Substitutions in a minibinder designed against D-aminoacyl-tRNA deacylase

Target, D-aminoacyl-tRNA deacylase: MRAVIQRVRAAKVTVLDELVSSIGPGLCVLVGIKCSDTTTDVEYLVRKILALRLFEDEGKRWQKSVKDLQLDILCVSQFTLYHRLKGNKPDFSAAMKGEDANQLYNHFLDRLRQSYDASKIQDGKFGAYMQVHIENDGPVTIELESPQPKHSEECVDK

Starting binder, 65 residues: GKVELEAKDDKGYVLRETFDYDDDDDDDAAAIFDAIARFIRRAEAFFRSLNPGAKSVTYTIEIRV

Computed backbone of the complex, before any changes:
């Protein structure tokens, strides 16, 4: 399971030019889910996102977490295919994998909300014509990947 | 389909990419995520290179699907 974390002054998601969610200062988290990911991968990311010391304290960098400062988090998952028809062909294999990936993403949001504050966790829902606008702070960008089995390729995804 | 990626600062410098993907390719979600992650890093490197020695640089990123 992967995440791209950006420290932001502000971030928002629109779908068809309609505002879906927005935050002020905090974190924007883009989540990448593989078909081999499990709830163990979720727990790793939730812990790291909340604990990373990416913010200043008394002018000193790298002192405070998003949780320490009680700042907002905007989450955006990768675009999944579980609701997509490939041309005019239903793809039950991709739909099942997409449904499992969406269930795992919803579990990630639930765990993040339970471990922090549900009112501070915003979800940039999937939709056609989605736009994500990010005003960086720094920039500060962190890429996370949960621990991977060295030889496990259990699904047909790349 | 395509993902449109743009990063711009307040001085008028703009970085743009388009990532084309095949709607019939089952690997689209992973490839899209990789393209976005790569663009974010490219944008950081680009705007830092325009401001050597700056402690921070400010720009916006727009991701359109």
């Amino acid at each position: 399971m992967r995440a791209v974390i950006q420290r932001v002054r502000a971030a928002k998601v629109t779908v068809l030019d309609e505002l879906v969610s927005s935050i002020g200062p905090g974190l924007c988290v883009l989540v990448g889910i593989k078909c081999s990911d499990t709830t163990t991968d979720v727990e790793y990311l939730v812990r790291k996102i909340l604990a990373l010391r990416l913010f200043e304290d008394e002018g000193k960098r790298w002192q405070k977490s998003v949780k320490d400062l009680q700042l907002d988090i905007l989450c955006v998952s990768q675009f999944t295919l579980y609701h997509r028809l490939k041309g005019n062909k239903p793809d039950f294999s991709a739909a099942m994998k997409g449904e499992d990936a969406n269930q795992l993403y919803n579990h990630f949001l639930d765990r993040l909300r339970q471990s922090y504050d549900a009112s501070k966790i915003q979800d940039g829902k999937f939709g056609a014509y989605m736009q994500v606008h990010i005003e960086n702070d720094g920039p500060v960008t962190i890429e996370l990947e949960s621990p991977q089995p060295k030889h496990s390729e259990e699904c047909v995804d790349k | 389909g395509k993902v449109e990626l743009e990063a711009k600062d307040d001085k008028g410098y703009v970085l743009r990419e388009t990532f084309d993907y095949d709607d019939d390719d089952d690997d689209d979600a992973a490839a899209i995520f990789d393209a976005i992650a790569r663009f974010i890093r490219r944008a950081e490197a680009f705007f830092r290179s325009l401001n050597p020695g700056a402690k921070s640089v400010t720009y916006t990123i727009e991701i359109r699907v």

The site centres on the target segment from Met130 to Pro139, which pairs with the binder's third strand. Alongside it, the binder's helix covers target Val4 and Leu30 and forms salt bridges with target Arg2 and Glu143. All structures and binding effects described here are computed, not measured. Each round modifies the incumbent, the best design so far.

Round 1, I40T/V57N, scores far below the starting design. In the binder's helix, Ile40 rests against target Gln6 and Thr141, which the smaller threonine only grazes. On the third strand, Asn57 keeps the backbone hydrogen bond to target Gly138 but loses valine's contact with Pro139. Reduced nonpolar packing at either position may be responsible.

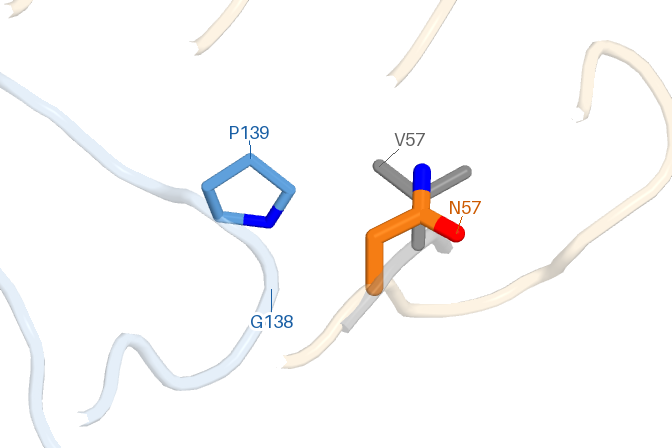
V57N beside target Gly138 and Pro139, with the old side chain gray, the new one orange and target residues blue. The close-ups each come from a single predicted structure, whose polar contacts are dashed; some don't hold up in repeat predictions, and the text doesn't count them.

In round 2, V57Y/T60N leaves predicted affinity about level, and the starting design stays. Binder Tyr57 preserves both of valine's interactions, suggesting that a ring fits beside target Pro139. Further along the strand, Asn60 gives up threonine's packing against target His133 and Glu135.

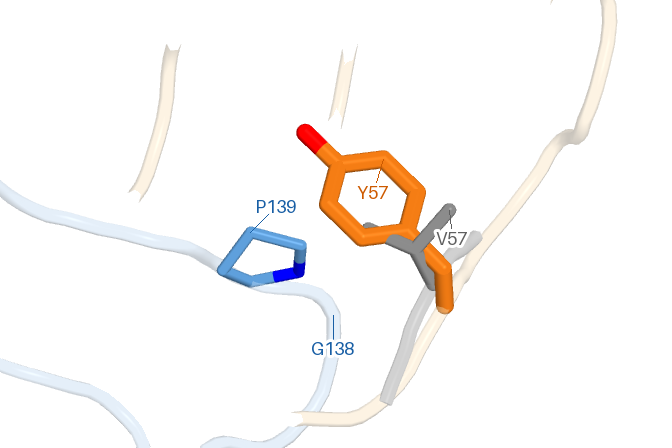
V57Y beside target Gly138 and Pro139.

Round 3 introduces D26P/V65N, which scores above the starting design and becomes the incumbent. Binder Pro26, early in the helix, settles against target Ala94, which aspartate hardly reached. The binder's terminal Asn65 retains valine's backbone pairing with target Met130, adds hydrogen bonds to the backbone of target Leu81, Ala128 and Met130, and lies against Leu81 and Tyr129. An amide plausibly suits these exposed backbone groups, although either substitution could supply the gain.

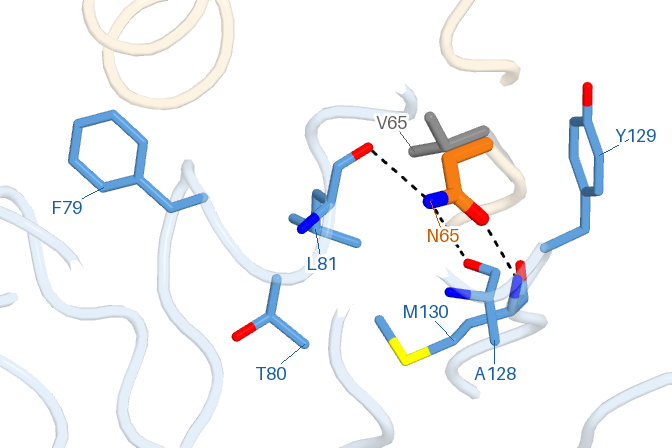
V65N among target Leu81, Ala128, Tyr129 and Met130.

Predicted affinity is much lower with D27E/E44L in round 4. Binder position 27 makes no lasting target contact in either form. Later in the helix, Leu44 still touches target Pro139 but cannot make glutamate's hydrogen bond to Thr141, and the binder shifts. The missing bond is a likely contributor.

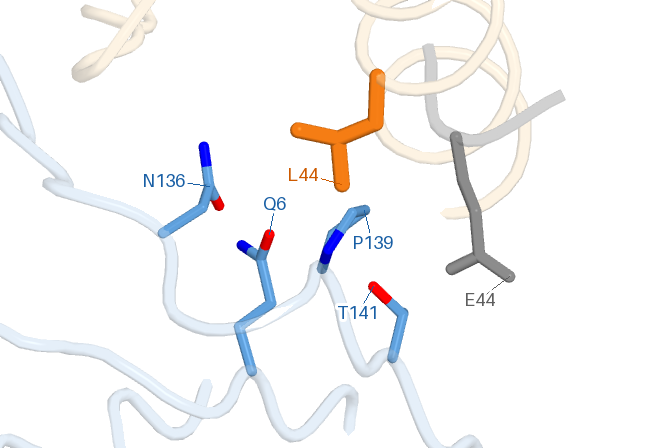
E44L near target Pro139 and Thr141.

Round 5, I36M/R41Y, also scores far below the incumbent. In the helix, Met36 meets target Leu30 as isoleucine did. Binder Tyr41 stays against target Thr141 but loses arginine's hydrogen bond to that residue's backbone and its salt bridge to target Glu143. The binder moves, perhaps because this charge pair helped to position it.

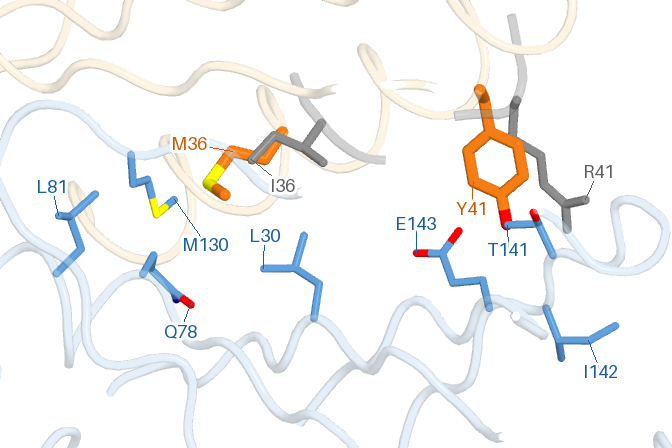
I36M/R41Y with target Leu30, Thr141 and Glu143.

Y21H/A29G, in round 6, makes little difference to the score and is not kept. On the binder's second strand, His21 loses tyrosine's contacts with target Tyr82 and His83. In the helix, Gly29 gives up alanine's packing against target Gln78, Phe79 and Tyr82. These loop contacts appear dispensable.

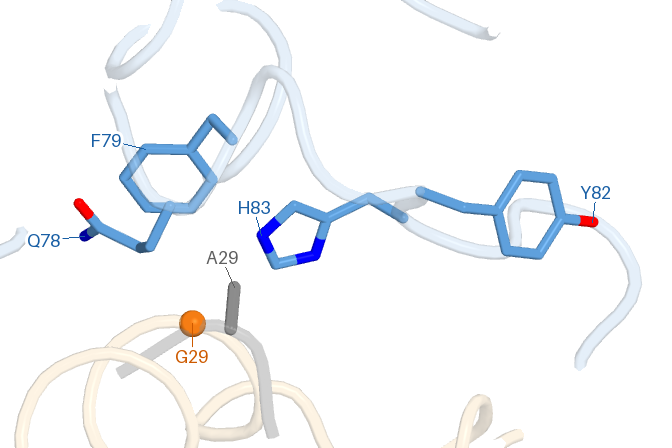
A29G near target Gln78, Phe79 and Tyr82.

In round 7, F33A/R64W gives much lower predicted affinity. The binder's helical Phe33 lies across target Arg2 to Val4 and Leu30 to Gly32, a surface that alanine is too small to cover. Binder Trp64 also loses arginine's contact with target Gln131. Removing the phenyl ring probably matters more, though the effects are not separated.

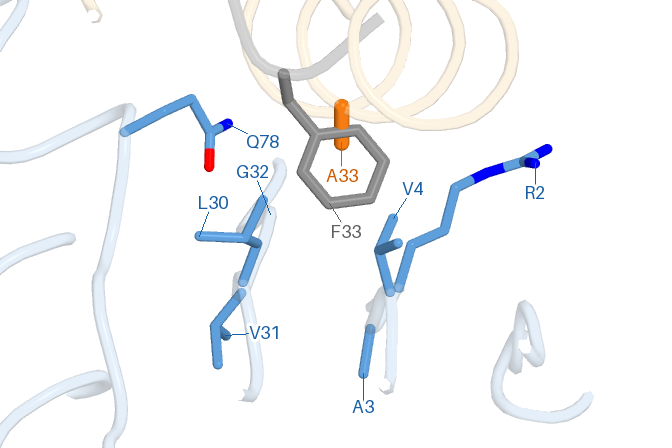
F33A with target Arg2 to Val4 and Leu30 to Gly32.

Round 8 brings D23P/I63Y, which scores above the incumbent and replaces it. Pro23, in a binder loop, loses a backbone hydrogen bond to target Tyr82. Binder Tyr63 keeps isoleucine's contact with target Leu81 and extends to Tyr129 and Met130. The binder shifts, and the backbone partner of position 63 changes from target Val132 to Met130. Broader aromatic packing may favor this new strand register, but the proline could also contribute.

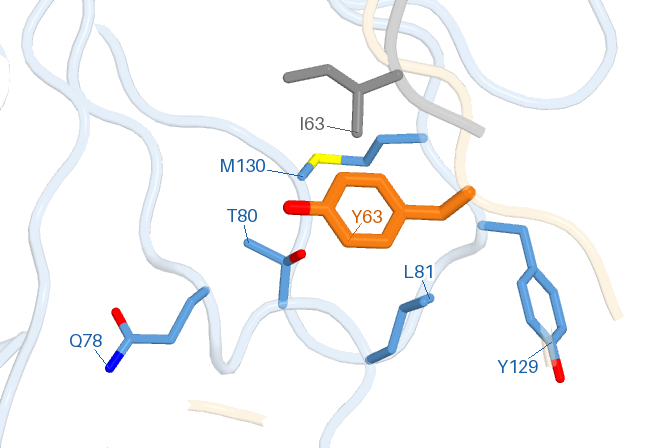
I63Y with target Leu81, Tyr129 and Met130, the old binder overlaid on the new pose.

With I40M/R41L in round 9, predicted affinity is far lower. Binder Met40 trades target Thr141 for Gln6 and Leu30, while binder Leu41 touches target Thr141 and cannot pair with Glu143. As in round 5, nonpolar contact seems a poor replacement for the salt bridge, though Met40 may share the cost.

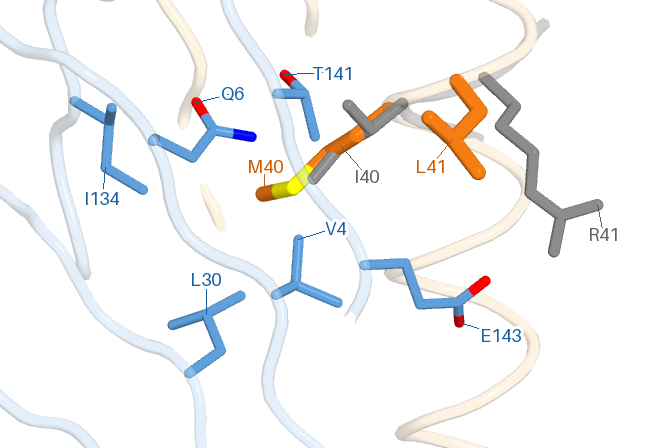
I40M/R41L among target Gln6, Leu30, Thr141 and Glu143.

Round 10, S56T/V57I, scores on a par with the incumbent, which stays. Binder Thr56 leans on target Arg9 in place of serine's backbone pairing with Gly138. Binder Ile57, branched and nonpolar like valine, keeps both the backbone bond to target Asn136 and the contact with Pro139.

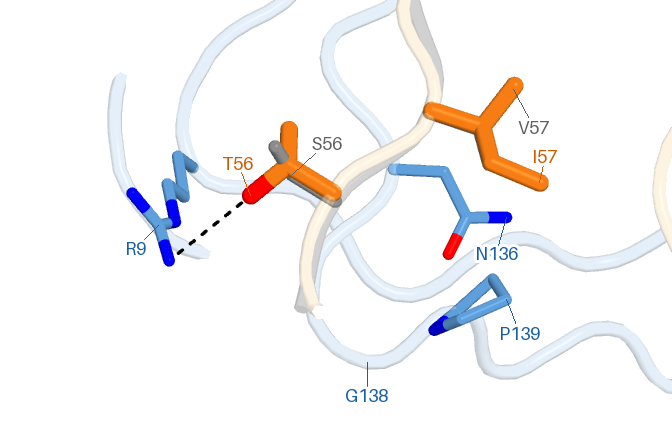
S56T/V57I with target Arg9, Asn136, Gly138 and Pro139.

A37L/V57I leaves predicted affinity essentially unchanged in round 11 and is set aside. Binder Ile57 again behaves like valine. In the helix, Leu37 reaches target Val4 and Glu143 more fully than alanine, but binder Ile40 and Arg41 lose packing, which may cancel any benefit.

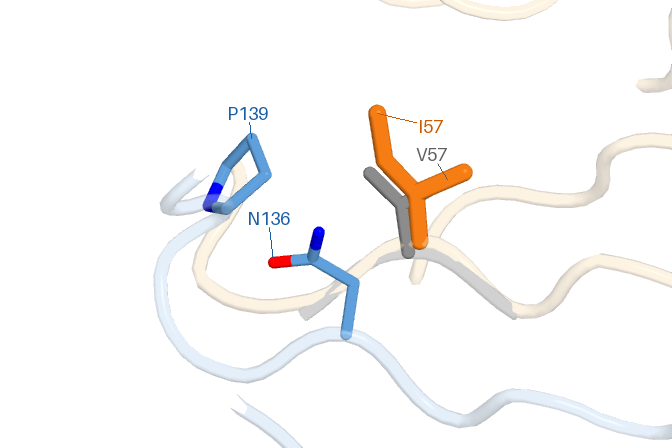
V57I beside target Asn136 and Pro139.

In round 12, I61M/Y63V scores far below the incumbent. Both strand positions remain paired with the target backbone, and Met61 gains contact with target Leu30. However, Val63 lacks tyrosine's packing against target Leu81, Tyr129 and Met130, and binder Asn65 loses hold of Tyr129. Backbone pairing alone appears insufficient here.

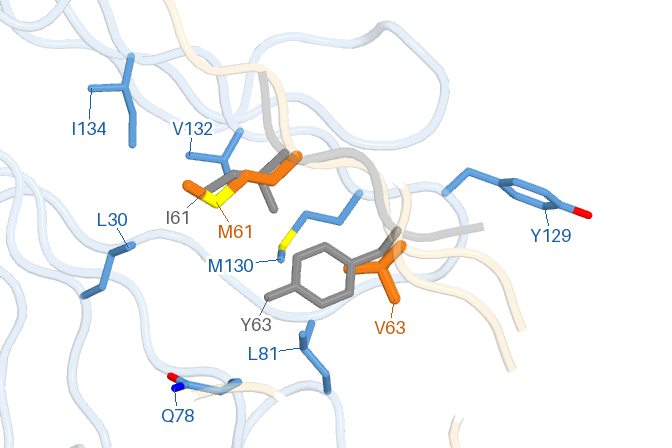
I61M/Y63V with target Leu30, Leu81, Tyr129 and Met130.

Round 13, A30S/R64Q, roughly ties with the incumbent and is not adopted. Both binder positions previously only brushed the target. Ser30 now hydrogen-bonds to target Arg2, and Gln64 to the backbone of target Gly127 and Ala128. Contacts lost by binder Tyr63 and Asn65 may offset these additions.

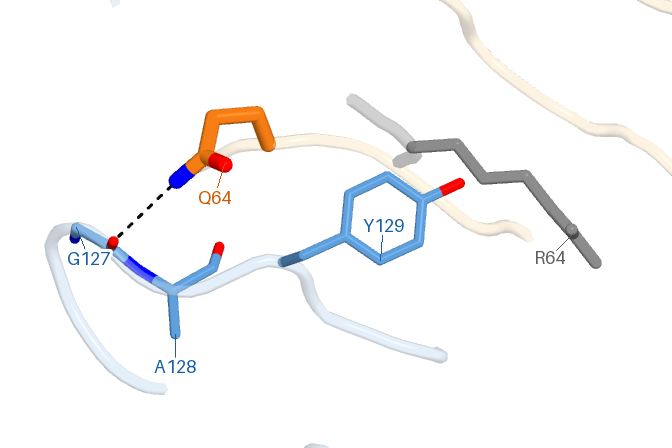
R64Q with target Gly127, Ala128 and Tyr129, the old binder overlaid on the new pose.

For D24Q/F33R in round 14, predicted affinity is much lower. The variant cannot be placed reliably, so its contacts are unknown. Binder Asp24 had no stable target partner, so the likelier cause is a charged side chain replacing the closely packed Phe33.

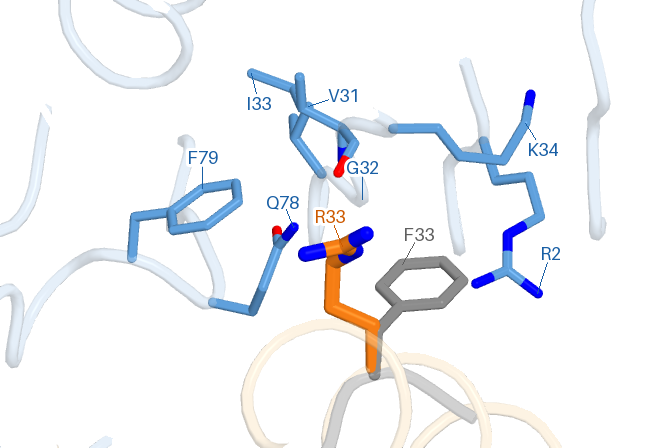
F33R overlaid on the earlier design's pose, near target Arg2, Val31, Gly32 and Gln78.

D24K/V57M scores far below the incumbent in round 15. Binder loop position 24 still has no stable partner. Met57 touches target Pro139 but loses the backbone bond to Asn136, and binder Lys55 and Asn65 lose hydrogen bonds to target Arg9 and Tyr129, respectively. Disturbed strand pairing is a plausible cause. Size alone is less convincing, since tyrosine was tolerated at position 57 in the earlier register.

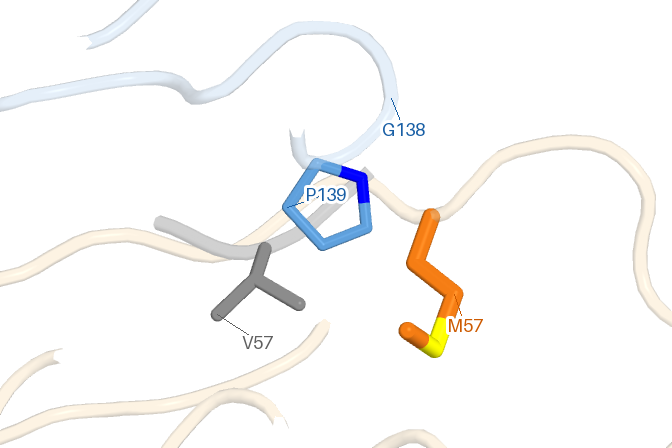
V57M with target Gly138 and Pro139, the old binder overlaid on the new pose.

Round 16, F33Y/I61A, has far lower predicted affinity. No dependable pose emerges, so contacts cannot explain the result. The added hydroxyl may fit poorly where binder Phe33 sat, or alanine at strand position 61 may weaken the binder's own core.

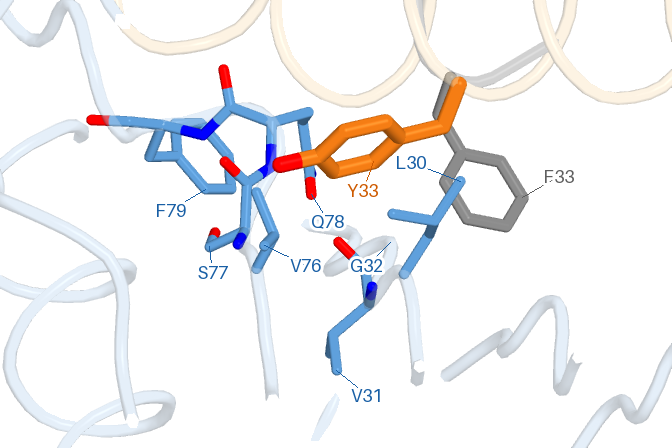
F33Y overlaid on the earlier design's pose, near target Leu30, Val31, Gly32 and Gln78.

The best design comes from round 8, carries D23P/D26P/I63Y/V65N and scores far above the start, with a confidently modelled interface.

Final sequence: GKVELEAKDDKGYVLRETFDYDPDDPDDAAAIFDAIARFIRRAEAFFRSLNPGAKSVTYTIEYRN

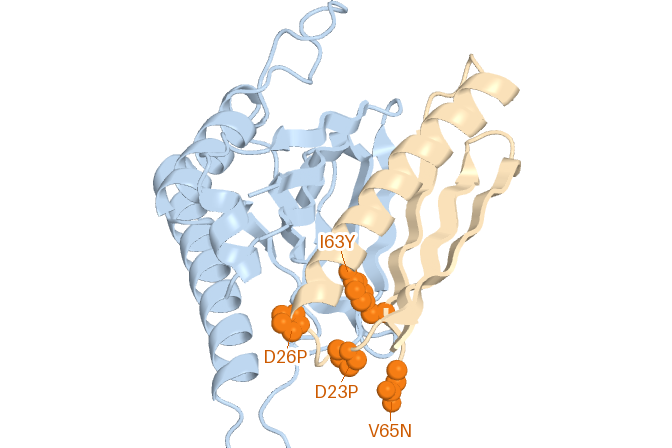
The final complex, with the target pale blue, the binder pale orange and side chains that differ from the start as orange spheres.

The predictions favor a binder whose strand pairs with the target backbone from Met130 to Gly138. Near the strand's end, they favor an aromatic Tyr63 against target Leu81, Tyr129 and Met130, and a polar Asn65 bonded to target Tyr129. Valine or isoleucine suits binder position 57, beside target Pro139. On the helix, the preferred set is Phe33 over target Val4 and Gly32, nonpolar Ile40 and hydrogen-bonding Glu44 at target Thr141, and positive Arg41 opposite target Glu143. Binder Asp34 pairs with target Arg2 but is never varied.

Because the substitutions come in pairs, these assignments remain inferences. The predictions disfavor designs that replace Phe33 or Ile40, shrink Tyr63, remove the charged groups at positions 41 and 44, or put asparagine or methionine at 57. Extra contacts bring no evident predicted gain when they displace existing ones.